# Fitting a helical minibinder to the RecR Toprim domain

How does a small helical protein grip a surface where nonpolar side chains lie among acidic groups and exposed backbone? Covering hydrocarbon is generally favorable, but polar groups stripped of water need new partners. The target here is the Toprim domain of recombination protein RecR from Hydrogenovibrio crunogenus.

Target sequence: DQLCIVETPTDVVAIEQSGIYKGQYFVLMGHLSPIDGIGPDELGLPILRDRLAQGEIQELILATNPTVEGEATAHYIQQMAIEFNISVTRLAQGIP

Starting 75-residue binder: SRRARRLAAAQRIAALLERAQGLLRDGSKPARRLARGVIEEARRAVAEGDLSDHMRRALRVILDQFADHLPRQEQ

Computed backbone of the complex, before any changes:
Amino acid sequence: DQLCIVETPTDVVAIEQSGIYKGQYFVLMGHLSPIDGIGPDELGLPILRDRLAQGEIQELILATNPTVEGEATAHYIQQMAIEFNISVTRLAQGIP
Amino acid sequence: SRRARRLAAAQRIAALLERAQGLLRDGSKPARRLARGVIEEARRAVAEGDLSDHMRRALRVILDQFADHLPRQEQ
């Protein structure tokens, strides 16, 4: 199964409207921001970790924005996926 | 066209959910109270909206995820 990580509900609508992606979604509660005091707990990453621990997901698709904050968030999630031997693919960063 | 109407309905619901997302990120007691109301309005809109089955299902998943971020106010 595939799990697509997005930052906003609008991203889900856009991806779903394409008709191509048939997997599941996980919507972050924003992005990591040490200045704003937004850490992994505030984004719901423990819930994501529990989801990955179930063993049903073989691929994460990171559709976060290509900002400094989005890259930091993506990096944290990539490290989490390594713990569970889950493949990671980045989107919205340009061409595949 | 039907595709355009369905997209507009989905985008309207996404906007409600983004408002709820911001309120949940705020996390204060007043913000959580407002988020609950916005989520309930979005849930009604998902159930009643002119949406494809795939879009309705996707939006419902987001609703359920966001509802899980609310603390129980009673019981």
């Amino acid at each position: 199964d595939q799990l697509c990580i997005v930052e906003t509900p609008t991203d889900v609508v856009a991806i779903e409207q394409s008709g191509i992606y048939k997997g599941q979604y996980f919507v972050l509660m924003g992005h990591l921001s040490p200045i704003d005091g937004i850490g992994p707990d505030e984004l719901g990453l423990p819930i994501l970790r529990d989801r990955l621990a179930q063993g049903e997901i073989q691929e994460l698709i990171l559709a976060t924005n290509p900002t400094v904050e989005g890259e930091a968030t993506a990096h944290y999630i990539q490290q989490m996926a390594i713990e569970f031997n889950i493949s990671v693919t980045r989107l919205a960063q340009g061409i595949p | 066209s039907r595709r355009a109407r369905r997209l507009a309905a989905a985008q309207r619901i996404a906007a409600l959910l983004e408002r709820a997302q911001g309120l949940l990120r705020d996390g204060s007691k007043p913000a959580r109270r407002l988020a609950r109301g916005v989520i309930e309005e979005a849930r009604r809109a998902v159930a009643e909206g002119d949406l494809s089955d795939h879009m309705r299902r996707a939006l419902r998943v987001i609703l359920d995820q966001f509802a899980d971020h609310l603390p129980r106010q009673e019981q």

Every structure and effect on binding described here comes from computation, not experiment.

Binder helices 1 and 3 face the target. Each step alters the working design, meaning the best so far, and is compared with it. Residues belong to the binder unless marked as the target's.

## Along the contact helices

Q: For binding, is Ala58→Ser with Leu63→Val an upgrade or a downgrade?

A: Neither; the prediction is a sideways move, and both are set aside. In helix 3, Ala58 rests against target Glu16 and Tyr25, while the more polar serine keeps only Tyr25. Position 63 has no lasting target contact either way.

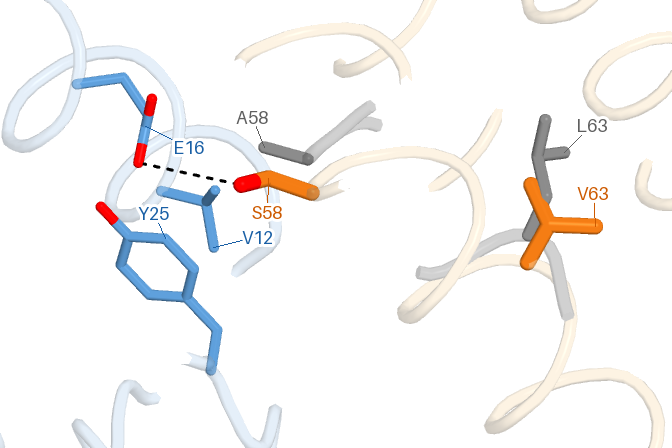
Ala58→Ser and Leu63→Val with target Val12, Glu16 and Tyr25; old side chains are gray, new ones orange and target residues blue. Only one of the repeated predictions is pictured each time, with dashes for its possible hydrogen bonds; the text goes by what most predictions agree on, which may be fewer bonds.

Q: Should Arg25→Gln with Ala47→Pro be considered a gain-of-binding variant?

A: No, modelled binding is about level, so neither stays. In helix 1, position 25 trades contact with target Ile38 for packing and a backbone hydrogen bond at target Met29, plausibly an even exchange. Position 47, in helix 2, remains outside the interface.

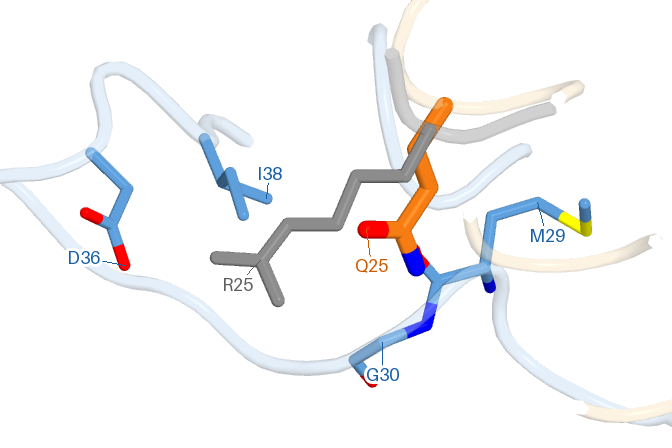
Arg25→Gln with target Met29 and Ile38.

Q: Is the effect of Asp68→Glu with Pro71→Ala on affinity positive, negative or null?

A: Strongly positive in the prediction, and both enter the working design. The longer Glu68 reaches target Ile47, which aspartate does not. Ala71 makes no steady contact, but Arg72 now meets target Ile47 and forms a salt bridge with target Asp50. Removing proline may let helix 3 extend the interface, though neither substitution is tested alone.

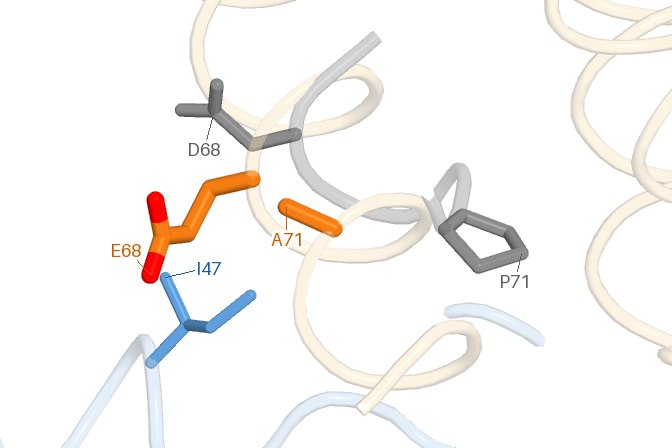
Asp68→Glu and Pro71→Ala with target Ile47.

Q: Does Arg3→Pro with Met55→Arg make this a weaker binder?

A: No, computed binding is essentially unchanged, and neither is kept. Proline loses Arg3's hydrogen bond to the backbone of target Gln17. Arg55 replaces methionine's packing against target Val13, Glu16 and Gln17 with a hydrogen bond to that glutamine, which may compensate.

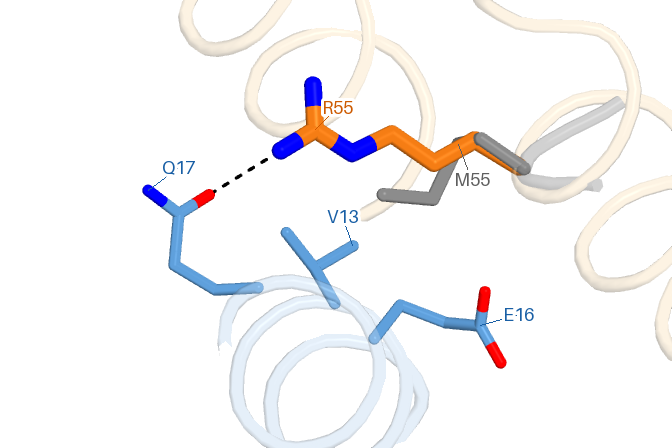
Met55→Arg with target Val13, Glu16 and Gln17.

Q: Would Arg25→Gln, Lys29→Arg, Met55→Arg and Ile62→Val together be a gain or a loss?

A: Neither is predicted, so the working design stands. Gln25 stays against target Met29 without the backbone hydrogen bond that Arg25 now makes. Arg55 only grazes the target, and position 29 stays clear. The shorter Val62 keeps target Val27 but loses target Pro9 and Val12. The contacts do not explain why these losses cost so little.

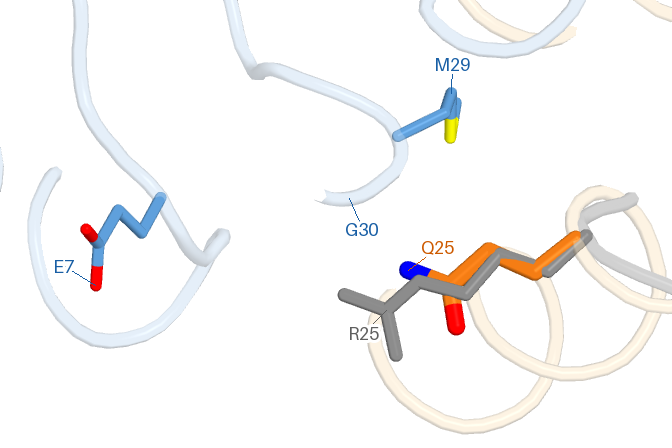
Arg25→Gln with target Glu7, Met29 and Gly30.

Q: Is Glu18→Ser with Glu68→Met an upgrade or a downgrade?

A: A sideways move in computed binding, and not adopted. Serine gives up Glu18's hydrogen bonds to target Thr10 and most of its contact with target Pro9. Met68 still lies against target Ile47, suggesting that this contact needs no charge.

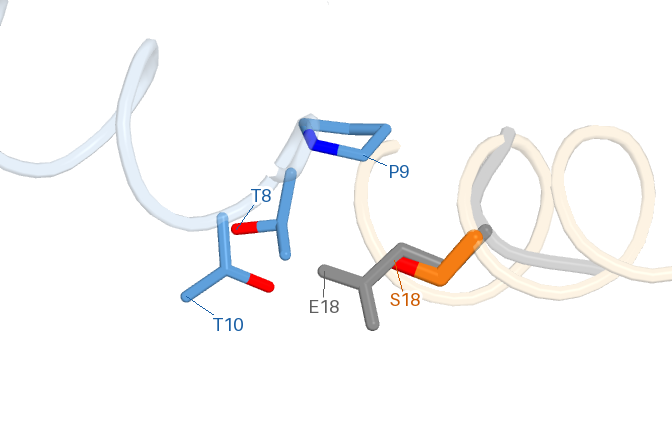
Glu18→Ser with target Thr8, Pro9 and Thr10.

Q: Does Gln11→Lys with Glu68→Ile count as a gain of binding?

A: No, the expected effect is neutral, and both are dropped. Position 11 loses only a glancing contact with target Val13, while isoleucine covers target Ile47 in glutamate's place.

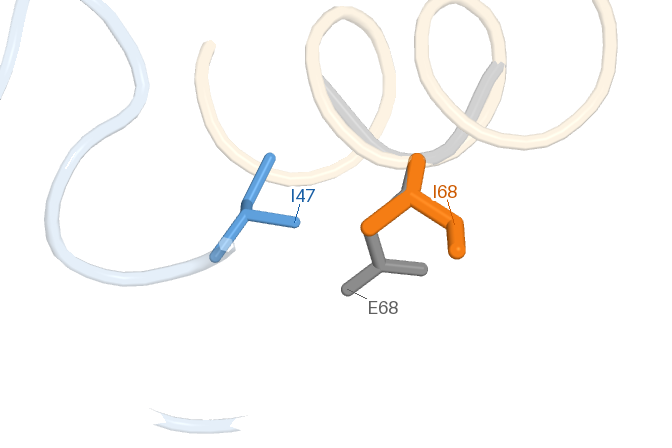
Glu68→Ile with target Ile47.

## Around target Pro9, Tyr25 and Val27

Q: Is the combined effect of Ala14→Ser, Ala58→Ile, Phe66→Gly and Glu68→Leu positive, negative or null?

A: Strongly negative for predicted affinity, so none stays. Positions 14, 58 and 68 keep their partners, but glycine abandons the nonpolar patch that Phe66 covers: target Pro9, Val27 and Met29. Glycine can also loosen a helix. It is the likeliest cause, though not isolated.

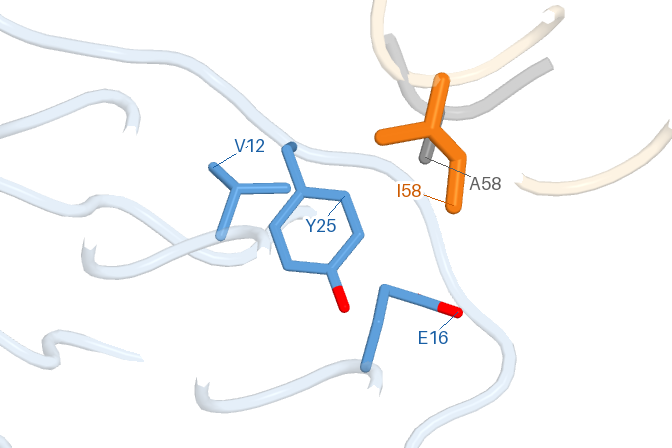
Ala58→Ile with target Val12, Glu16 and Tyr25.

Q: Does Arg3→Leu with Phe66→Met make this a weaker binder?

A: Yes, far weaker as modelled, and the pair is discarded. Leu3 loses the backbone hydrogen bond to target Gln17, a loss tolerated earlier. Met66 retains target Met29 but misses target Pro9 and Val27, suggesting that a flexible chain cannot replace the broad aromatic ring.

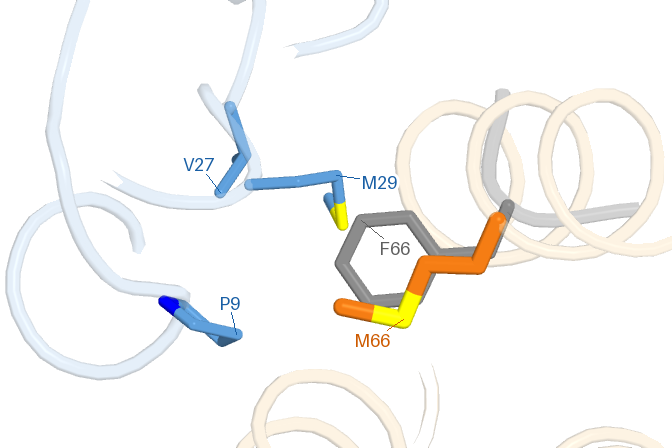
Phe66→Met with target Pro9, Val27 and Met29.

Q: Would Leu7→Trp, Ala10→Tyr, His54→Arg and Ala58→Met be a gain or a loss?

A: Neither one, by computation, and none is retained. Trp7, Tyr10 and Met58 add contacts with target Val13, Glu16 and Val12, respectively. Arg54 forms a salt bridge with target Glu16 and hydrogen bonds to the backbone of target Tyr21 through Gly23. However, Ala14 and Met55 lose packing, so the added bulk may merely redistribute contact.

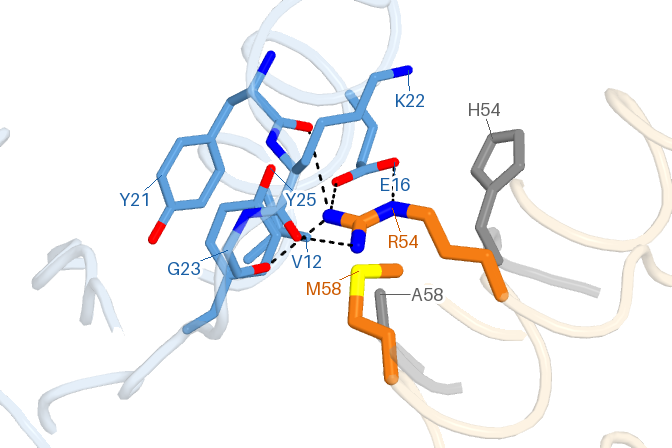
His54→Arg and Ala58→Met with target Val12, Glu16, Tyr21, Lys22, Gly23 and Tyr25.

Q: Is Leu17→Asp with Glu18→Val an upgrade or a downgrade?

A: A large predicted downgrade, and not adopted. Both original residues lean on target Pro9, and Glu18 hydrogen bonds to target Thr10. The variant cannot be placed reliably, so its contacts are unknown. Since serine is tolerated at 18, putting a charge in Leu17's nonpolar setting is the stronger suspect.

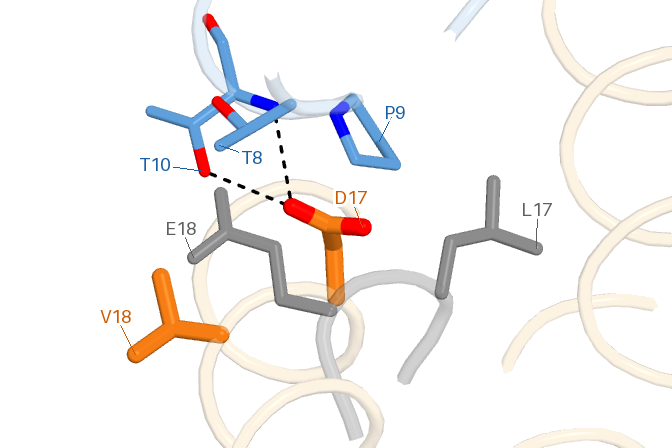
Leu17→Asp and Glu18→Val with target Thr8, Pro9 and Thr10.

## The target's strand and Glu16 helix

Q: Should Arg25→Gln, Lys29→Arg, Val61→Met and Glu74→Asp together be considered a gain of binding?

A: Yes, modelled binding improves, and all four join the working design. Val61 only brushes target Tyr25, whereas the longer methionine lies against target Gln24 and Tyr25. Gln25 keeps target Met29 but loses the backbone hydrogen bond, and positions 29 and 74 have no steady partners. Met61 is the plausible contributor, though untested alone.

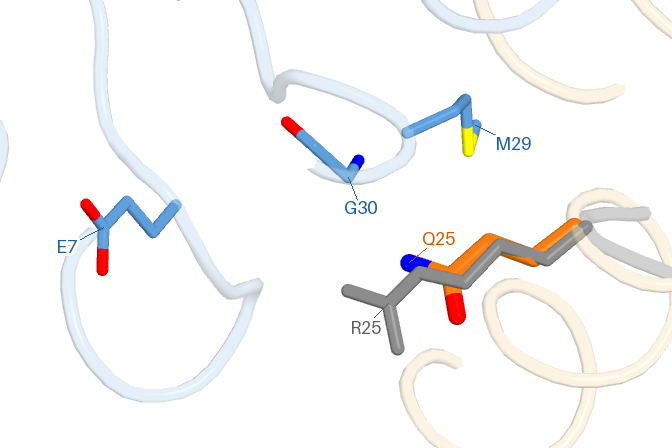
Arg25→Gln with target Glu7, Met29 and Gly30.

Q: Is the effect of His54→Arg with Arg72→Met positive, negative or null?

A: About null for predicted affinity, so neither stays. Arg54 turns histidine's hydrogen bond with target Glu16 into a salt bridge, but approaches the positive target Lys22. Met72 keeps target Ile47 while forfeiting the salt bridge to target Asp50. These effects may cancel.

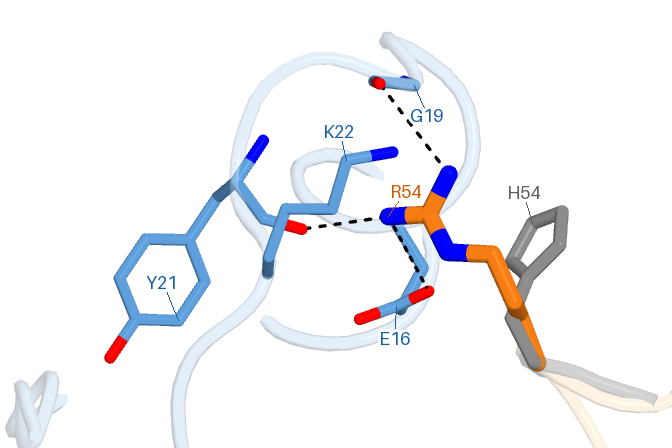
His54→Arg with target Glu16, Tyr21 and Lys22.

Q: Does Arg3→Asp with Leu59→Lys make this a weaker binder?

A: Yes, it is expected to be weaker, and both are dropped. Asp3 loses the hydrogen bond to target Gln17. Leu59 only skims target Val13; lysine forms a salt bridge with target Glu16, but Met55 and Ala58 lose packing nearby. That disturbance, or the charge reversal at 3, may outweigh the new pairing.

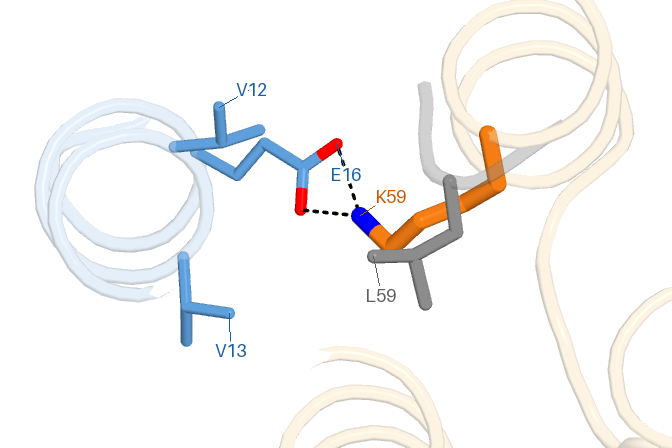
Leu59→Lys with target Val12, Val13 and Glu16.

## Binder helix 1 and its neighbors

Q: Would Arg3→Pro, Leu16→Ile, Gly37→Ser and Ile39→Leu be a gain or a loss?

A: Neither, as modelled, and the working design stands. Only position 3 changes its contacts, again suggesting that its hydrogen bond to target Gln17 is dispensable. The others have no lasting target contact.

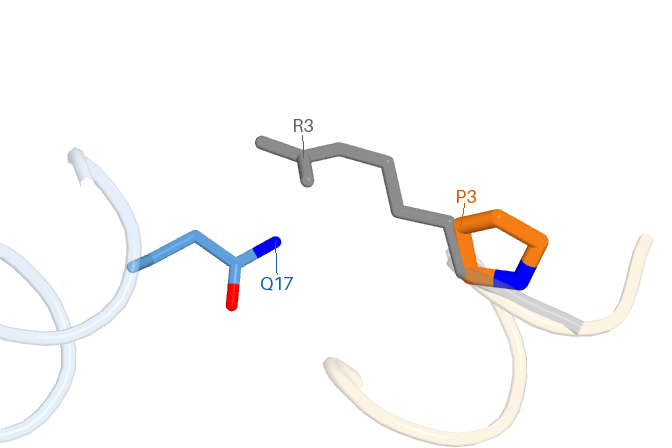
Arg3→Pro with target Gln17.

Q: Is Leu7→Pro with Glu18→Ile an upgrade or a downgrade?

A: Neither; computed binding holds about steady, and the pair is set aside. Pro7 nearly lets go of target Gln17, while Ile18 keeps target Pro9 without hydrogen bonding to target Thr10. Tolerance of this branched residue further implicates Asp17 in the earlier step with Val18.

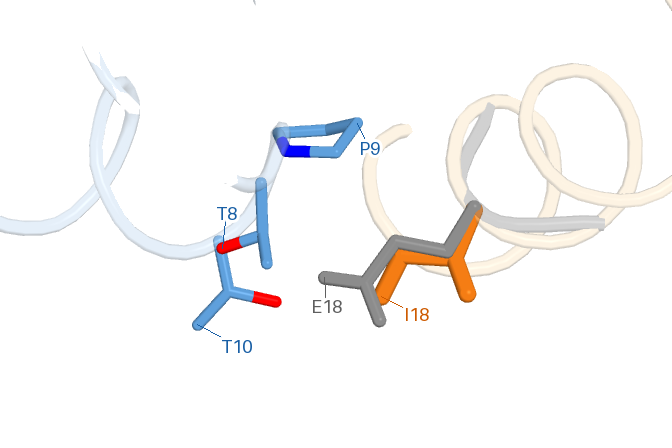
Glu18→Ile with target Thr8, Pro9 and Thr10.

Q: Do Gln21→His, His54→Ser, Met61→Asn and His69→Ile make a gain-of-binding variant?

A: No, predicted binding falls, and none is kept. His21 preserves hydrogen bonds to the backbone of target Glu7 and Leu28, Ser54 still bonds to target Glu16, and Ile69 adds target Ile47. The shorter, polar Asn61 loses target Gln24 and Tyr25. That may explain the decline, although Ala14 and Ile62 also slip off target Pro9.

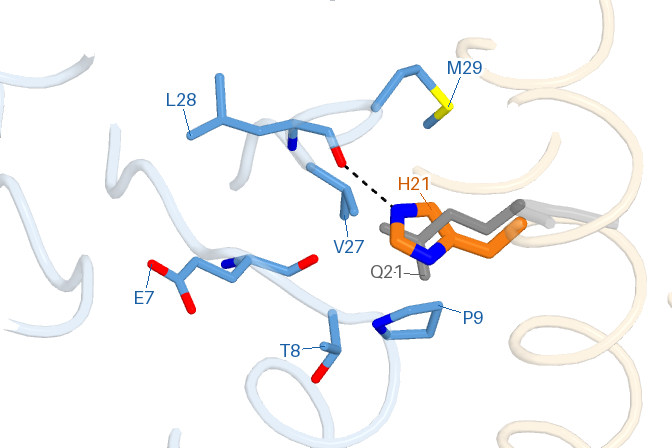
Gln21→His with target Glu7, Pro9, Val27, Leu28 and Met29.

## The whole interface

The best design, predicted to bind far better than the start, carries Arg25→Gln, Lys29→Arg, Val61→Met, Asp68→Glu, Pro71→Ala and Glu74→Asp.

Final sequence: SRRARRLAAAQRIAALLERAQGLLQDGSRPARRLARGVIEEARRAVAEGDLSDHMRRALRMILDQFAEHLARQDQ

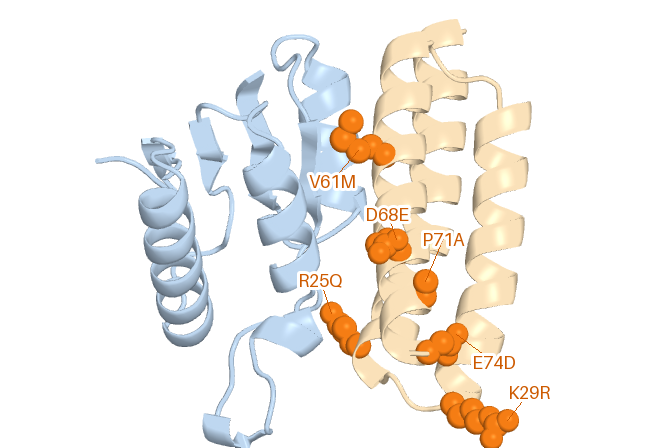
The final complex, with the target pale blue, the binder pale orange and side chains that differ from the start as orange spheres.

The predictions favor nonpolar cover over target Pro9, Val27 and Met29, particularly an aromatic ring at binder position 66 and a leucine-like residue at 17. Alongside, Gln21 and Gln65 hydrogen bond to target backbone, though the need for those bonds is untested. Also favored are a long nonpolar side chain at 61, a helix-friendly residue at 71, and enough reach at 68 to meet target Ile47, as glutamate, methionine and isoleucine provide.

Because substitutions come in groups, these preferences remain inferences. They argue against removing the ring at 66, placing charge at 17, or making 61 short and polar. Extra bulk or salt bridges around target Glu16 bring no predicted gain in the combinations tried.